Side-chain replacements in a minibinder against a LlaJI family restriction endonuclease

The target is a bacterial LlaJI family restriction endonuclease, possibly a single domain of it: MSKYNLKEFLENKLKKYQSTFKNTSYDDTNNRYLCNDETTLNVYDFDKYIKENFDKSKLPSSPDAIYLENKRFYFVEFKYQKASYIESKEIKSKFEKGTNILKDMLKKFTPKDNIFIFCVVFENQRIGRYFDSRHIETNSIRFGLDELNKNLGGFYDNIITQDINFYKDNFKKLICK

The starting minibinder is: NLKELFEKLYSLYKQLEIIYNAAVEVKNKIDEGDDTEENKAEYDRLIAIEMSFEDQIEEVEDEIDEEKAREAEEEGQ

In silico complex, binder last:
């Protein structure tokens, strides 16, 4: 029986990078936050982790945040753009390089009970005053990430590429406003 | 009535989702090097349709606001 818990391991390694979904969703270009949630615990600023632990001349691209809940690991990439404007090569690069970094961090462990989820959270396509996504079924994975996940051995159990309203309405843990 | 307006709104949201997915797919082709004039024109067309649906959604949401205000006024009498 493993005495190591993935959540405990990563929390210890990322301890000094504890943050919020709000802070990790900051977009320098628009000087705005995509997500206003300051209350969710166990959110870590992965961008800051990369900037402090990798050679500045060779910074790998990476997702914005890690969120840890029990046996679930979430990589979260925030895009202050509507889906139709997002450059897929940028997302793919963050997906590949972020996953390789995570695999390297976990090479001493073989977490068998964990669920790995990759989330792309992008700008609402609509104003959202009356939007309720509970009546709109979508399971599309965008940006070619499903094929890329296969090339990485199916590392992620779920990939979600949806706007803020989808997460607000369907994911209690990613409450973005 | 509000029921009809919300049904129209949800139909527009579903159509917009279809356009989003189509635009994302064409943009992926362009980004991967298949940047022909045909693909660029198709992307521009899909973006124009996307903007048209966004305008229609905003209009319907405005109509919903007006209908809610009208119903609230009737209840207050």
């Amino acid at each position: 029986m493993s005495k190591y818990n993935l959540k405990e391991f990563l929390e210890n390694k990322l301890k000094k990078y504890q943050s919020t979904f709000k802070n990790t969703s900051y977009d320098d270009t628009n000087n705005r936050y995509l997500c206003n949630d300051e209350t969710t615990l166990n959110v870590y600023d992965f961008d800051k982790y990369i900037k402090e632990n990798f050679d500045k001349s060779k910074l790998p691209s990476s997702p914005d945040a890690i969120y840890l809940e029990n046996k679930r690991f979430y990589f979260v990439e925030f895009k202050y753009q509507k889906a139709s404007y997002i450059e897929s090569k940028e997302i793919k690069s963050k997906f590949e390089k972020g996953t390789n970094i995570l695999k390297d961090m976990l090479k001493k462990f073989t977490p068998k009970d964990n669920i790995f989820i990759f989330c792309v959270v992008f700008e609402n396509q609509r104003i959202g005053r009356y939007f309720d996504s509970r009546h709109i079924e979508t399971n599309s994975i965008r940006f070619g990430l499903d094929e890329l996940n296969k090339n990485l051995g199916g590392f992620y159990d779920n990939i979600i590429t949806q706007d803020i309203n989808f997460y607000k309405d369907n994911f209690k843990k990613l409450i973005c406003k | 009535n509000l029921k009809e307006l919300f049904e129209k709104l949800y139909s527009l949201y579903k159509q917009l989702e279809i356009i989003y997915n189509a635009a994302v797919e064409v943009k992926n082709k362009i980004d991967e090097g298949d940047d022909t004039e045909e693909n660029k024109a198709e992307y521009d067309r899909l973006i124009a349709i996307e903007m048209s649906f966004e305008d229609q959604i905003e209009e319907v949401e405005d109509e919903i606001d007006e209908e809610k205000a009208r119903e609230a006024e009737e209840e207050g009498q």

All structures and binding effects described here are computed, and none has been measured.

The first candidate, K14R+E50Q, has lower predicted affinity than the starting design, which remains the baseline. Binder E50 hydrogen-bonds to target S84 and Q125, while binder K14 only grazes target H135. The candidate cannot be placed reliably on the target, so the responsible replacement is unknown.

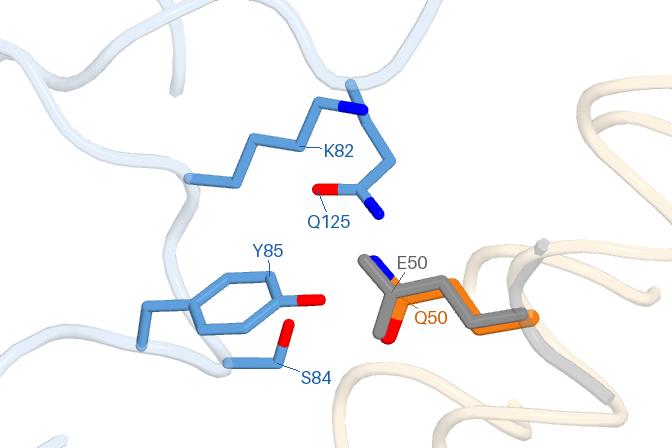
E50Q, overlaid on the earlier pose near target K82, S84 and Q125, with the old side chain gray, the new one orange and target residues blue. Only one of the repeated predictions is pictured each time, with dashes for its possible hydrogen bonds; the text counts only contacts that most of the models share.

If the binder takes on Y20E, its engagement with the target will likely be preserved. The glutamate still rests against target Q125 and adds a salt bridge to target K82, but binder positions 20 and 50 both lose hydrogen bonds to Q125. These effects may cancel, and the baseline stands.

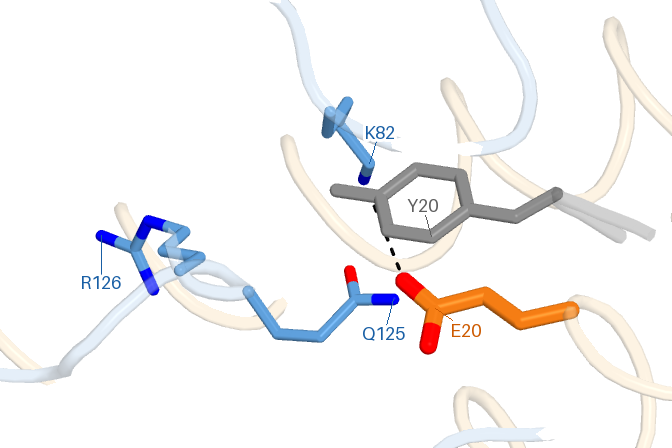
Y20E beside target K82, Q125 and R126.

The predicted effect of E17F on affinity is highly beneficial. A salt bridge to target R142 gives way to packing against target Q125, R126, S133, I136 and T138. An aromatic ring can bury much of this loop surface, which probably outweighs the ion pair. E17F enters the baseline.

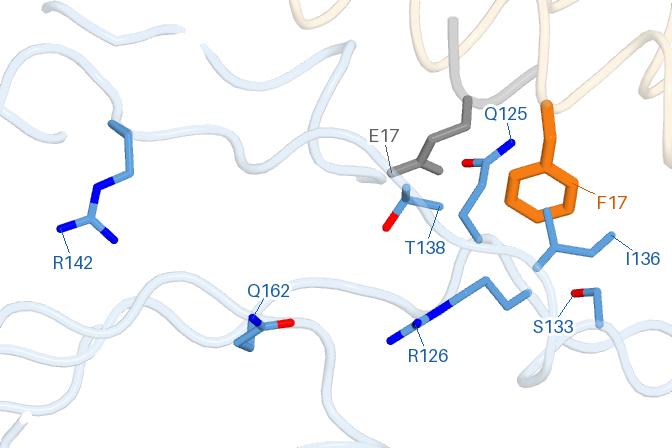
E17F among target Q125, R126, S133, I136, T138 and R142.

Swap in Y20E+M51D and the design is predicted to bind more strongly. Binder D51 trades methionine's contact with target Y85 for a salt bridge to target K82. Binder position 20 keeps target A83 but exchanges S84, Q125 and T138 for I141. The earlier neutrality of Y20E hints that D51 helps, but the baseline differs and the binder shifts position, so the credit cannot be assigned. Both replacements are carried forward.

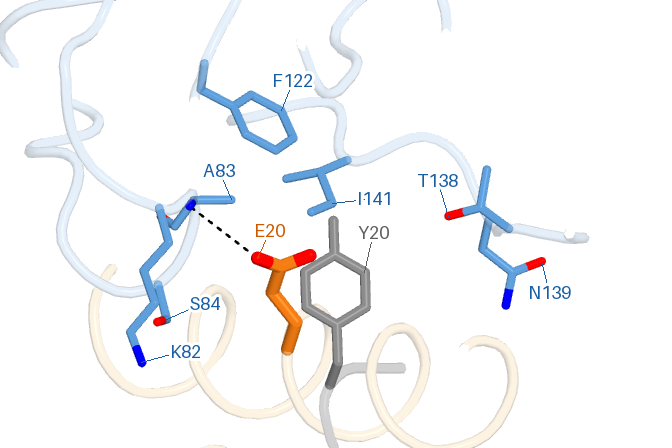
Y20E near target A83, S84, T138 and I141.

The L16F+E20A candidate's computed affinity decreases, and it is set aside. Binder F16 meets target I127 more fully than leucine does, but binder A20 no longer reaches target A83. Binder Y10 and Y13 also rearrange, leaving target H135 and I127 respectively, so the local gain may come at its neighbors' expense.

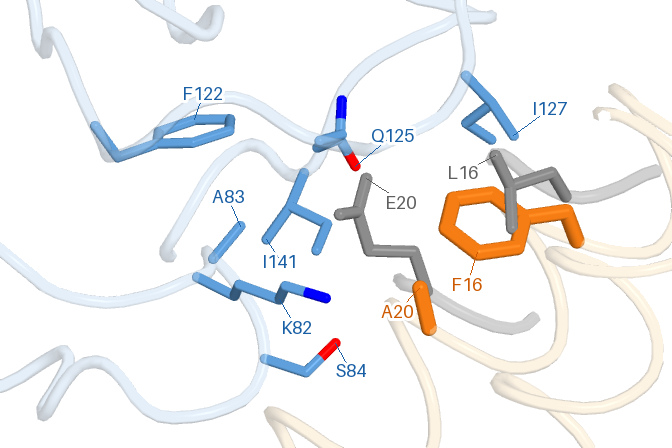
L16F+E20A with target A83, I127 and I141.

With Y13F+E50L, engagement will likely be severely impaired. In the baseline, binder Y13 hydrogen-bonds to the backbone of target G128, and binder E50 pairs with target K82 and hydrogen-bonds to target S84. Neither new side chain can make these polar contacts. That is a plausible cause, although no dependable model of the complex emerges.

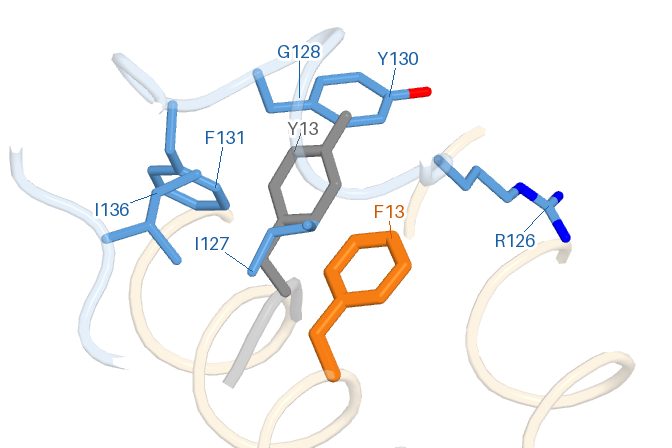
Y13F near target I127, G128, F131 and I136.

The expected effect of N28Y+E54V on affinity is strongly detrimental. Binder Y28 gives up a hydrogen bond to target S88 but gains one to target K92, along with new packing. Binder V54 still touches target R126, yet forfeits salt bridges to target K82 and R126 and a hydrogen bond to target N124. Removing an acid from between two basic residues seems the likelier cause.

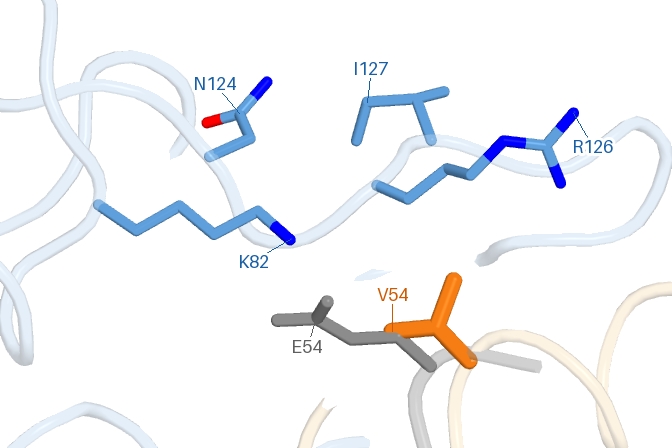
E54V beside target K82, N124, R126 and I127.

Introduce N21R+D31E and the modelled binder ends up much weaker. Binder position 21 only skims the target with either side chain. Binder D31 lies near the like charge of target E87, whereas E31 reaches the backbone of target S88 and K89. The cost may lie elsewhere, since binder V24 loses target A83 and F143, and binder E32 loses its salt bridge to target K92.

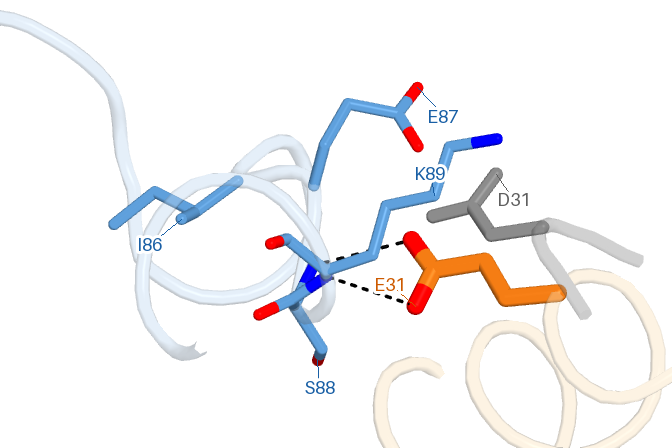
D31E alongside target E87, S88 and K89.

The predicted affinity of D51V+D55W falls sharply. The two binder aspartates form salt bridges to target K82 and R126 respectively, and neither hydrophobic replacement finds a lasting contact. This basic patch appears to favor complementary charge over nonpolar bulk.

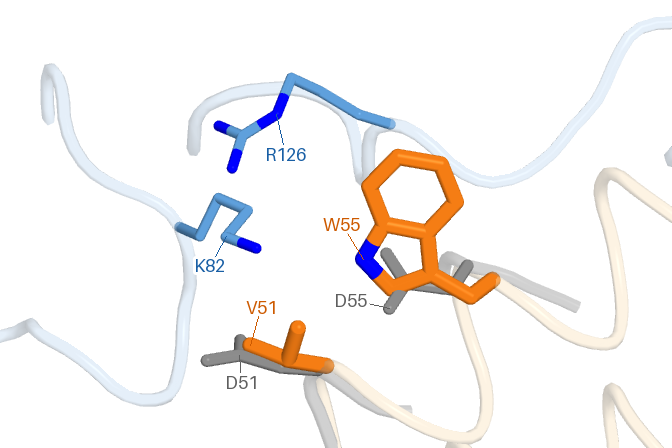
D51V+D55W with target K82 and R126.

If the binder takes on Y13I+V24F, engagement is expected to suffer greatly. Binder Y13 lies against target I127, F131 and I136, while binder V24 nestles among target A83, S84, I141 and F143. Isoleucine lacks tyrosine's ring and hydroxyl, and phenylalanine may overfill the valine's site. Without a trustworthy structure for the candidate, both explanations remain tentative.

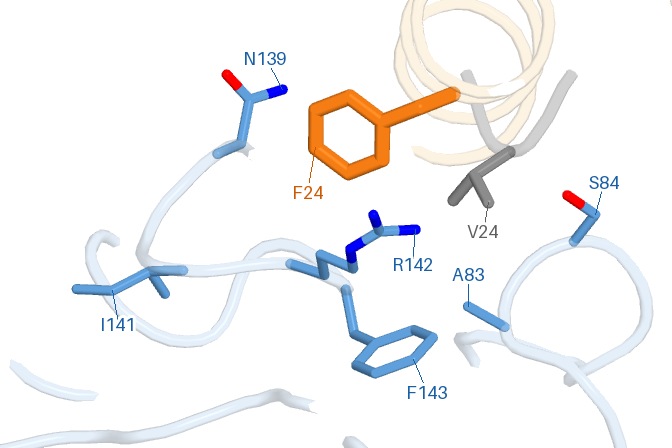
V24F among target A83, S84, I141 and F143.

Y10L is predicted to be very harmful to affinity. Binder Y10 rests on target H135 and I136, whereas leucine holds no consistent contact, and binder Y13, V24 and E54 also lose interactions. The longer aromatic side chain probably helps seat the whole binder. The baseline remains E17F+Y20E+M51D.

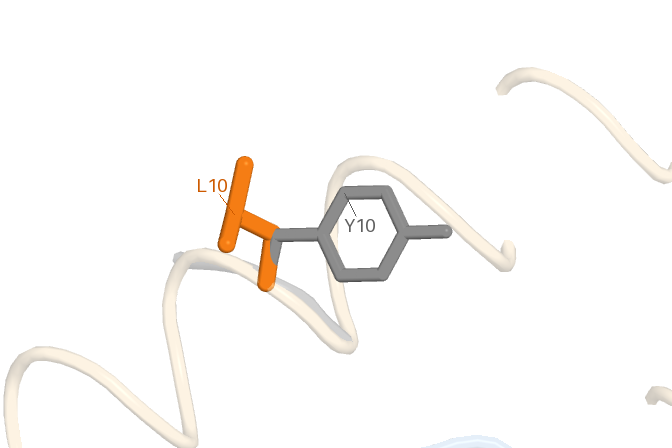
Y10L, with the old binder overlaid on the new pose and no target residue near enough to draw.

Swap in L16Y+D62W and the result is a stronger predicted binder. Where leucine only brushes target I127, binder Y16 packs against it and hydrogen-bonds to target N124. Binder W62 surrenders a salt bridge to target R129 and scarcely contacts it. The contacts point toward Y16, although neither replacement is tested alone. Both join the baseline.

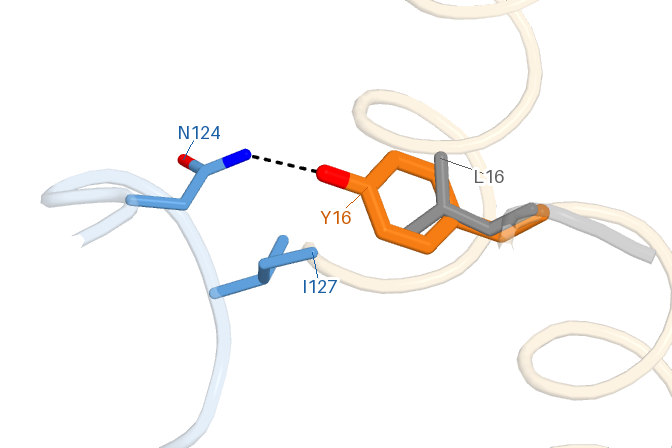
L16Y beside target N124 and I127.

The Y16N+A23N candidate's computed affinity drops steeply. Binder N16 loses both target N124 and I127, presumably because asparagine offers a polar group without tyrosine's reach or ring. Binder N23 sits more closely against target S84, but binder V24 loses that same contact, so either replacement may contribute.

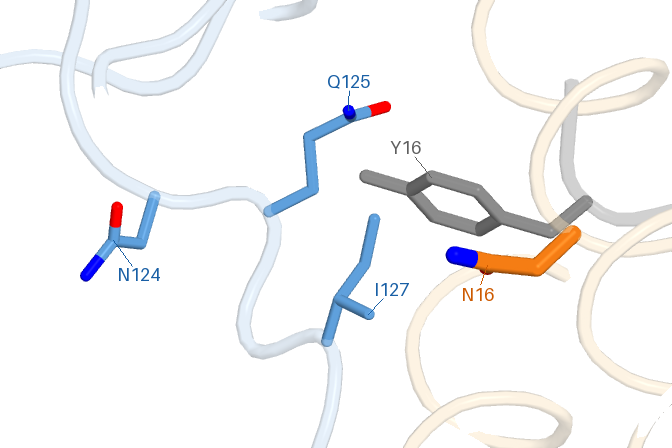
Y16N near target N124, Q125 and I127.

With E61Q, engagement will likely stay about the same. Glutamine keeps the packing against target R129 and Y130 and a hydrogen bond to the R129 backbone, while other backbone bonds to this loop disappear. A charge at binder position 61 therefore seems dispensable, but the baseline retains E61.

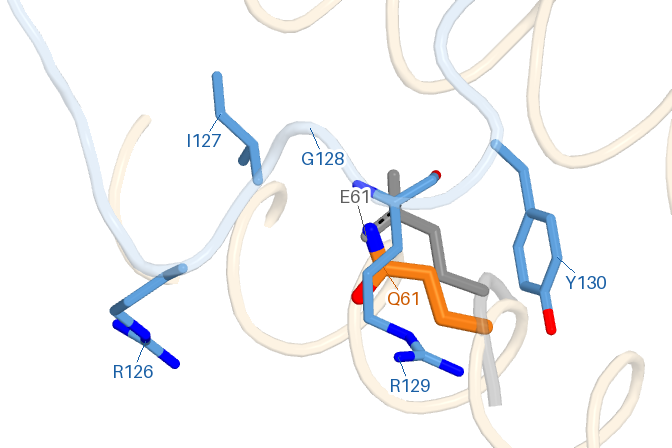
E61Q alongside target G128, R129 and Y130.

The modelled effect of E54A on affinity is severely detrimental. Alanine cannot reproduce the glutamate's salt bridges to target K82 and R126 or its hydrogen bond to target N124. The candidate yields no reliable bound structure, but this single replacement isolates the importance of binder E54 and agrees with the N28Y+E54V result.

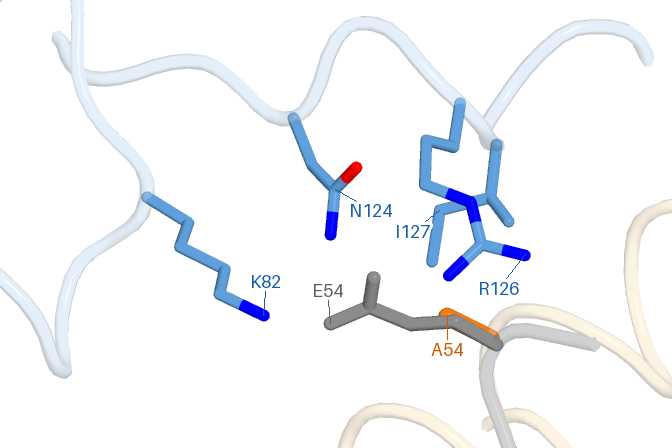
E54A, overlaid on the earlier pose near target K82, N124, R126 and I127.

The best design carries L16Y+E17F+Y20E+M51D+D62W and is predicted to bind far better than the start, with a confidently modelled interface: NLKELFEKLYSLYKQYFIIENAAVEVKNKIDEGDDTEENKAEYDRLIAIEDSFEDQIEEVEWEIDEEKAREAEEEGQ

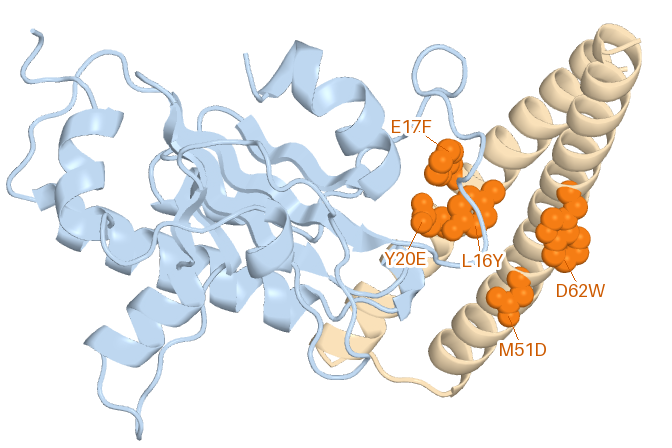
The final complex, with the target pale blue, the binder pale orange and side chains that differ from the start as orange spheres.

Against this target, the predictions favor an aromatic face on the binder's first helix. Binder Y10, Y13, Y16 and F17 cover the target loop from N124 to T138, with Y13 and Y16 adding hydrogen bonds. Single replacements support Y10 and F17 most directly. Farther along, compact binder V24 fits between target A83 and F143.

On the second helix, the predictions favor acids at binder positions 50, 51, 54 and 55, facing target K82 and R126, with the clearest evidence for E54. The region facing target R129 is more forgiving, as the binder tolerates losing the charge at 61 or 62. The changes to avoid are removing aromatic rings at binder positions 10, 13, 16 and 17, neutralizing the acidic cluster and, less certainly, enlarging V24.